# Substitutions in a nanobody against a TraR/DksA family transcriptional regulator

The target, a TraR/DksA family transcriptional regulator from a Verrucomicrobiae bacterium: MTADTLQAYKQRLEAQLGEIRRAVSEHDQGLRDSHSTTVDFTGPDRASELEGLEVENRVLDSEENLIAKIEHALGRIDSGAYGLCEGCGEPIPEARLDAKPSVSLCVDCQSEKEAAEG

The starting nanobody, numbered sequentially along its chain: QVQLVETGGGLVQAGGSLRLSCAASGRTGGIYIMAWFRQAPGTEREFVALIYKRGKTQYADSVKGRFVISRDNDKNMAYLQMNSLKSEDTAIYYCGARTFGGGGGDPEGEEGYYWGQGTQVTVSS

Backbone model:
């Protein structure tokens, strides 16, 4: 992988990480604002408020999982291991990296991981 | 959590051979690399050999042609056949394992491995 291509992936990952971290901060502030207001949850809109909190929590969990994948990929760029499949050591096709720069496994090893995790 | 136990260390004359074994237990289904590192007194732990789940191998230059790593995925075992041993091969040998999603950079670096307790190999001249 050329240094220019590697730098391009790093820049995409850093940009994506910044966007997601900003989105997580906004959701976390919204959750705190909901909980820190003196809203009476025993009223008629309690079910709607609880539903909204559940949706926001699911979004935060999904974004945190993506953050972890992006941070992992950035760490691999820094160590010189980016672009190699963690499962077999062979190069990950650039088409797969272009579609999802945060991947660390080729398609075959991704399938093996999912089967092993059940 | 992965636990690793090394066996097969001992004293051997220069030019001799030893075979090290490493047994993995615990959450072994996600292990994709098994490796051997070694540490002599007063030095940092250094890479010796690794093997991926599908059988691809990598070796430190100092052991190429003399050491052979292998693994048995069904038994969660890794082996290091050490031939033509030299006094500079004297060290504590550690088995390491990396799991999917456990991270770590260059697999020849120490980061991201679970480690065993090590087994002493001593090569007398």
């Amino acid at each position: 992988m050329t240094a220019d291509t590697l730098q391009a992936y790093k820049q995409r990952l850093e940009a994506q990480l910044g966007e997601i971290r900003r989105a997580v901060s906004e959701h976390d502030q919204g959750l705190r604002d909901s909980h820190s207001t003196t809203v009476d949850f025993t009223g008629p809109d309690r079910a709607s408020e609880l539903e909204g909190l559940e949706v926001e929590n699911r979004v935060l969990d999904s974004e945190e999982n993506l953050i972890a994948k992006i941070e992992h990929a950035l760490g691999r760029i820094d160590s010189g291991a980016y672009g190699l499949c963690e499962g077999c050591g062979e190069p990950i096709p650039e088409a797969r990296l272009d579609a999802k720069p945060s991947v660390s496994l080729c398609v075959d090893c991704q399938s093996e991981k999912e089967a092993a995790e059940g | 959590q992965v636990q690793l136990v090394e066996t097969g260390g001992g004293l051997v004359q220069a030019g001799g051979s030893l075979r090290l074994s490493c047994a993995a237990s615990g959450r072994t289904g996600g292990i994709y690399i098994m490796a051997w590192f070694r540490q002599a007194p007063g030095t940092e732990r250094e890479f010796v050999a690794l093997i991926y789940k599908r059988g691809k191998t990598q070796y430190a230059d100092s052991v190429k042609g003399r050491f052979v790593i292998s693994r048995d995925n069904d038994k969660n075992m890794a082996y290091l056949q050490m031939n033509s041993l030299k006094s500079e091969d004297t060290a504590i040998y550690y088995c390491g394992a990396r799991t999917f999603g456990g991270g770590g950079g260059d697999p020849e670096g120490e980061e991201g491995y679970y480690w065993g307790q090590g087994t002493q190999v001593t090569v007398s001249s």

All structures and binding effects described here were predicted by computation, and none was measured.

1. The first mutant carried phenylalanine in place of Tyr52, in CDR2 of a nanobody that had no reliable placement on the target. Its predicted binding outlook was negative. It too lacked a dependable pose, so no contact could explain the cost of removing the hydroxyl.

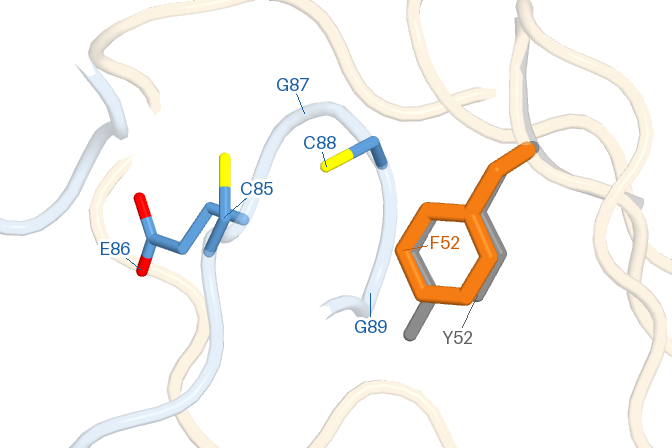
Phenylalanine (orange) in place of Tyr52 (gray), with target residues Cys85 to Gly89 in blue. Throughout, dashed lines are the polar contacts of just the one model drawn; the text follows the consensus of the predictions, so the two can differ.

2. Proline in place of Lys53 in CDR2 was paired with leucine in place of Phe100 in CDR3, neither original residue having assignable contacts. Binding was expected to weaken. The pose remained uncertain, leaving the cause unclear.

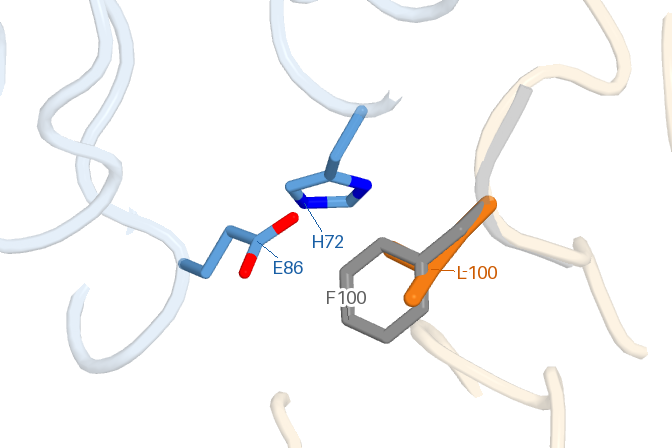
Leucine in place of Phe100 near target His72 and Glu86, with the old binder laid onto the new pose.

3. Serine in place of Gly29 in CDR1 accompanied tryptophan in place of Phe100, again with no established contacts beforehand. Predicted binding was far better, and this mutant became the parent sequence. A defined pose emerged, with Trp100 resting against target Gly87, Leu105, Cys109 and Lys113, while Ser29 made no consistent contact. The broad indole ring probably supplied a nonpolar anchor, although neither substitution was tested alone.

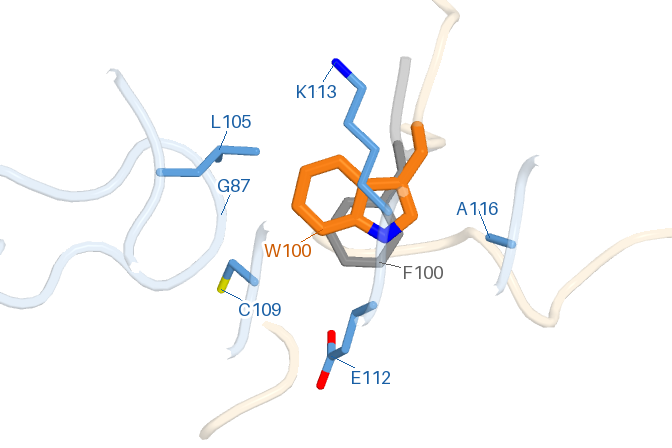
Tryptophan in place of Phe100 near target Gly87, Leu105, Cys109 and Lys113, with the old binder laid onto the new pose.

4. The next mutant had tyrosine in place of Lys53, which grazed target Glu112, and aspartate in place of Trp100, which covered the target patch around Leu105. Computed affinity fell sharply relative to the parent sequence. No reliable pose survived, plausibly because a short, charged side chain could not replace a large ring on that patch, though the tyrosine may have contributed.

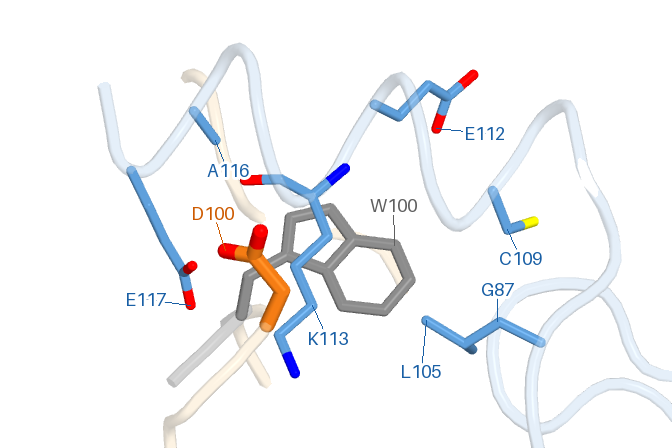
Aspartate in place of Trp100, laid onto the earlier pose beside target Leu105, Cys109, Glu112 and Lys113.

5. Asparagine was put in place of Tyr52, whose ring lay along the target loop of Gly87, Cys88 and Gly89. Against the parent sequence, this was predicted to be a much weaker binder. It lost its defined placement. Glycines leave backbone exposed for a flat ring to lie on, and a small amide probably covered too little of it.

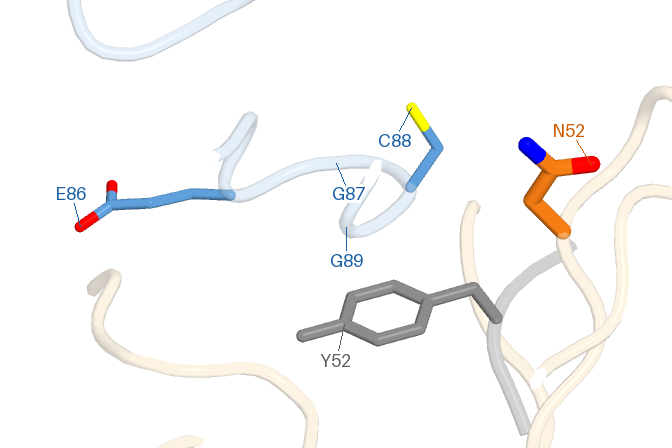
Asparagine in place of Tyr52, with target residues Glu86 to Gly89.

6. Threonine in place of Tyr32, a CDR1 residue resting on target Gly87, came with proline in place of Gly101, which brushed target Glu117. Introducing them lowered predicted binding. Thr32 still met target Gly87 and Pro101 had no lasting contact, but the pose shifted: Trp100 left target Gly87 and formed hydrogen bonds to target Glu86 and Ser104. Either the missing ring or a stiffer CDR3 could have displaced it.

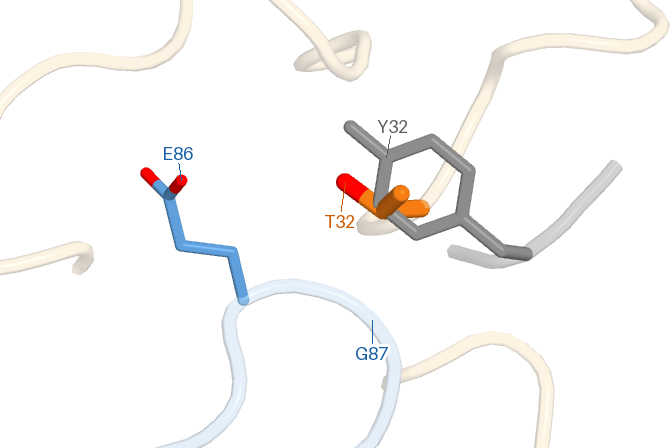
Threonine in place of Tyr32, with target Glu86 and Gly87.

7. Glutamine went in place of Tyr52, on the target's glycine-rich loop, and asparagine in place of Lys53, at the fringe of target Glu112. The computed binding outlook was strongly negative. The nanobody could no longer be placed with confidence, which echoed mutant 5 and suggested that a longer amide was no substitute for the ring either.

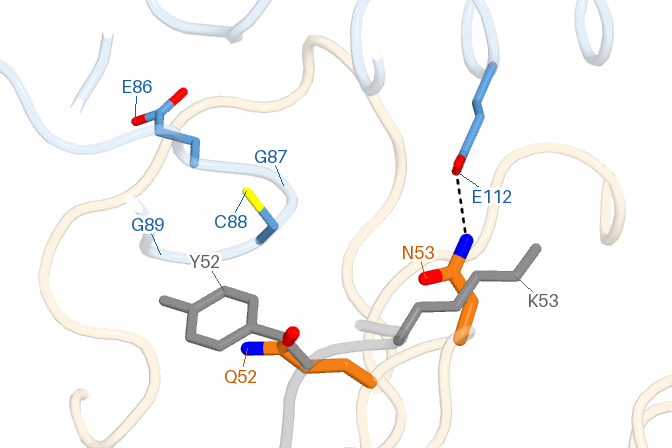
Glutamine in place of Tyr52 and asparagine in place of Lys53, with target Glu86 to Gly89 and Glu112.

8. Arginine in place of Lys53, which skimmed target Glu112, was combined with phenylalanine in place of Lys56, a CDR2 residue that lay against target Gly89 and hydrogen-bonded to its backbone. Binding was expected to weaken greatly. Arg53 stayed peripheral, while Phe56 kept the packing without the hydrogen bond. Losing that donor was a plausible cause, though not an isolated one.

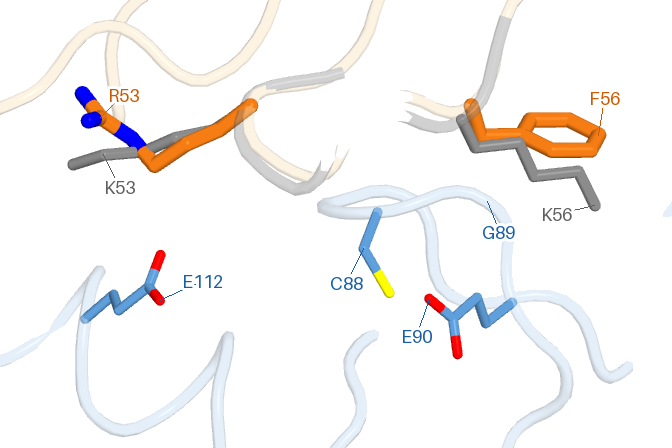
Phenylalanine in place of Lys56 and arginine in place of Lys53, with target Gly89, Glu90 and Glu112.

9. Phenylalanine stood in place of both Tyr32, which touched target Gly87, and Trp100, which spanned target Gly87, Leu105, Cys109 and Lys113. Under these substitutions, modelled binding was worse. Phe32 added contact with target Glu86, but Phe100 no longer reached target Cys109. The smaller ring may have filled the site less completely, and the lost Tyr32 hydroxyl may also have mattered.

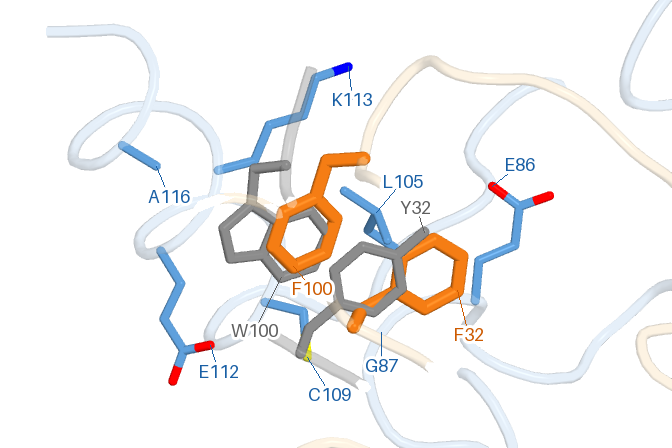
Phenylalanine in place of Trp100 and Tyr32, with target Glu86, Gly87, Leu105, Cys109 and Lys113.

10. Phenylalanine in place of Tyr32, over target Gly87, was next joined by leucine in place of Lys53, in slight contact with target Glu112. Predicted affinity decreased relative to the parent sequence. Phe32 met target Glu86 and Gly87, and Leu53 remained marginal, so the contacts offered no clear explanation.

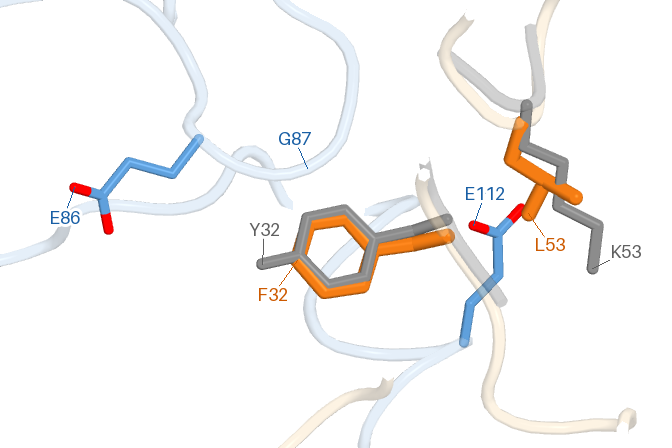
Phenylalanine in place of Tyr32 and leucine in place of Lys53, with target Glu86, Gly87 and Glu112.

11. This mutant had arginine in place of Lys56, the hydrogen-bond donor to target Gly89, and phenylalanine in place of Trp100, on the target's Leu105 patch. It was predicted to be a far weaker binder than the parent sequence. Although both substitutions were conservative, the pose became uncertain. Phe100 had retained a pose in mutant 9, hinting that arginine's bulkier tip fitted poorly at position 56.

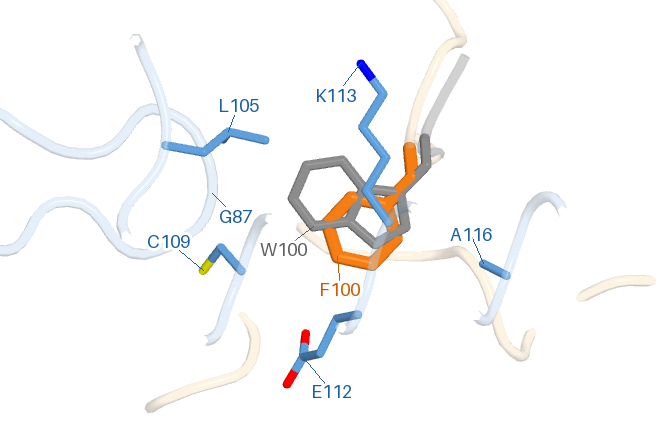
Phenylalanine in place of Trp100, laid onto the earlier pose beside target Gly87, Leu105, Cys109 and Lys113.

12. Phenylalanine in place of Tyr52, on target Gly87 to Gly89, accompanied asparagine in place of Gly104, a CDR3 residue with no regular partner. Introducing them raised predicted binding, and the mutant became the parent sequence. Phe52 preserved the loop contacts, while Asn104 hydrogen-bonded to target Glu86, Ser104 and Lys113. Lys56 gained a salt bridge to target Glu90, and Trp100 extended its packing to target Glu112 and Ala116. The new polar contacts were a likely source of the gain. Phe52 alone had been unfavorable in mutant 1, but that background lacked a defined pose, so its share here remained unknown.

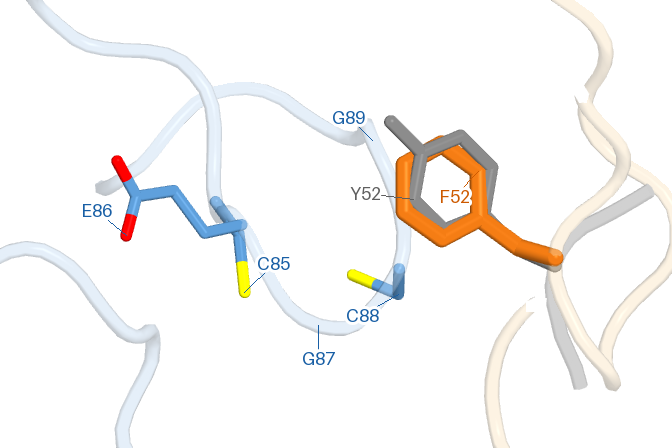
Phenylalanine in place of Tyr52, with target residues Cys85 to Gly89.

13. Phenylalanine in place of Tyr32, against target Gly87, was paired with alanine in place of Gly105, which lightly touched target His72 and Glu86. Binding was expected to weaken markedly. Both positions kept their contacts, leaving the drop unexplained at the interface. CDR3 may have needed glycine's backbone freedom, although every mutant carrying Phe32 had fared poorly.

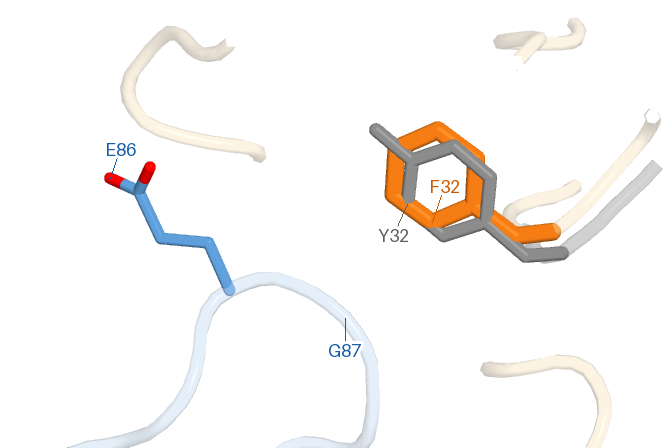
Phenylalanine in place of Tyr32, with target Glu86 and Gly87.

14. Histidine went in place of Lys56, the salt-bridge partner of target Glu90, and glutamine in place of Trp100, which lay across target Gly87, Leu105 and the helix from Cys109 to Ala116. Computed binding was far worse. No trustworthy pose remained, probably because a positive charge and a broad aromatic surface had been removed together.

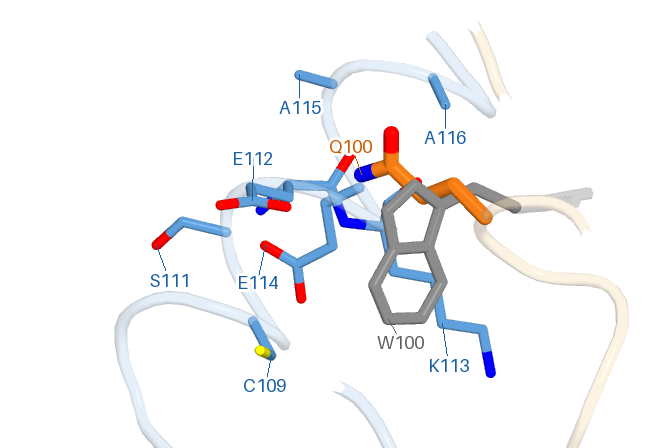
Glutamine in place of Trp100, laid onto the earlier pose beside target Cys109, Glu112, Lys113 and Ala116.

15. Aspartate was put in place of Gly101, a CDR3 residue then without any persistent target contact. Predicted affinity increased, making this the parent sequence. Asp101 had no steady partner either, but Asn104 now rested against target Leu105, and the backbone of Gly105 hydrogen-bonded to target Glu86. The effect appeared indirect, perhaps because replacing a flexible glycine settled the loop into a suitable shape.

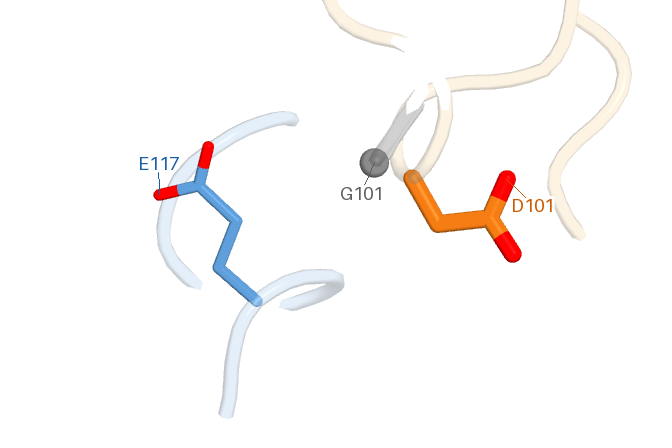
Aspartate in place of Gly101, with target Glu117.

16. Glycine in place of Asn104, which bonded to target Glu86, Ser104 and Lys113, came with tyrosine in place of Asp106, which grazed target His72 and Glu86. The mutant was predicted to bind about as well as the parent sequence, which was retained. The contacts of position 104 and the Gly105 hydrogen bond disappeared. However, Tyr106 lay against target His72, Gly75 and Arg76 and bonded to the His72 backbone, while binder Glu108 formed a salt bridge with target Arg76. Gains on this neighboring surface seemingly offset the losses.

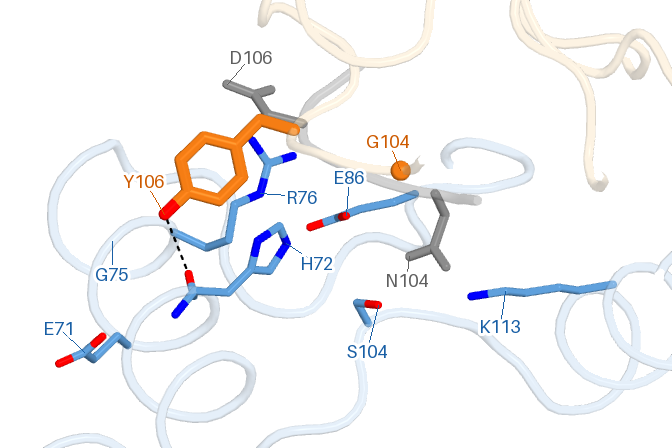
Tyrosine in place of Asp106 and glycine in place of Asn104, with target His72, Gly75, Arg76, Glu86, Ser104 and Lys113.

17. Leucine went in place of Arg54, a CDR2 residue that rested on target Cys88 and formed a salt bridge with target Glu112, and histidine in place of Gly103, which brushed target Lys113. Introducing them lowered predicted binding. Neither new residue held a contact, and Asn104 lost its interactions with target Glu86, Ser104 and Leu105. Both the missing charge pair and a disturbed CDR3 may have contributed.

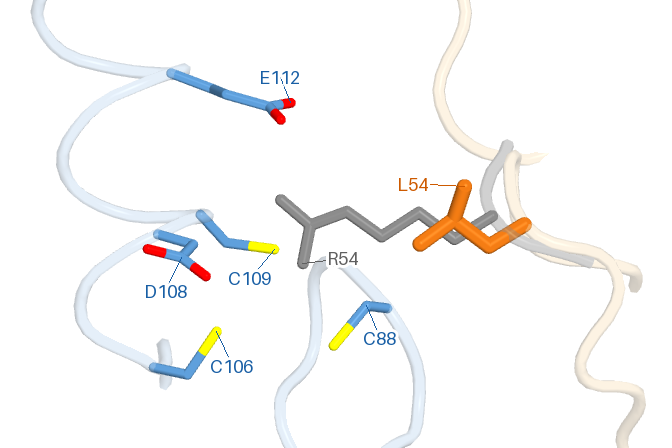
Leucine in place of Arg54, with target Cys88, Asp108, Cys109 and Glu112.

The best design was mutant 15, which carried Ser29, Phe52, Trp100, Asp101 and Asn104. It was predicted to bind far better than the starting nanobody, with moderate confidence in the modelled interface.

Its sequence: QVQLVETGGGLVQAGGSLRLSCAASGRTSGIYIMAWFRQAPGTEREFVALIFKRGKTQYADSVKGRFVISRDNDKNMAYLQMNSLKSEDTAIYYCGARTWDGGNGDPEGEEGYYWGQGTQVTVSS

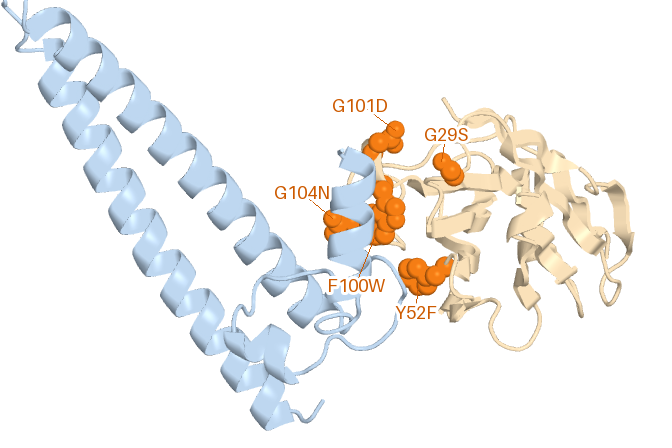
The final complex, with the target in pale blue, the binder in pale orange and the side chains that differ from the start as orange spheres.

The predictions favored a binder that covered the target's Gly87 to Gly89 loop and the adjacent helix with aromatic rings: tryptophan at position 100, phenylalanine or tyrosine at 52, and tyrosine at 32. Around these, they favored Arg54 and Lys56 as positive partners for target Glu112 and Glu90. In CDR3, they favored Asp101, apparently for loop shape, with Asn104 and Gly105 supplying hydrogen bonds to target Glu86 and Pro107 lying against it. Tyrosine at 106 with glycine at 104 was a comparable alternative.

The substitutions to avoid, on the same predictions, were amides at position 52, smaller or polar side chains at 100, and replacements of Tyr32, Arg54, Lys56 or Gly105. Of these, only asparagine at 52 was tested alone, so the other cautions were inferred from paired substitutions.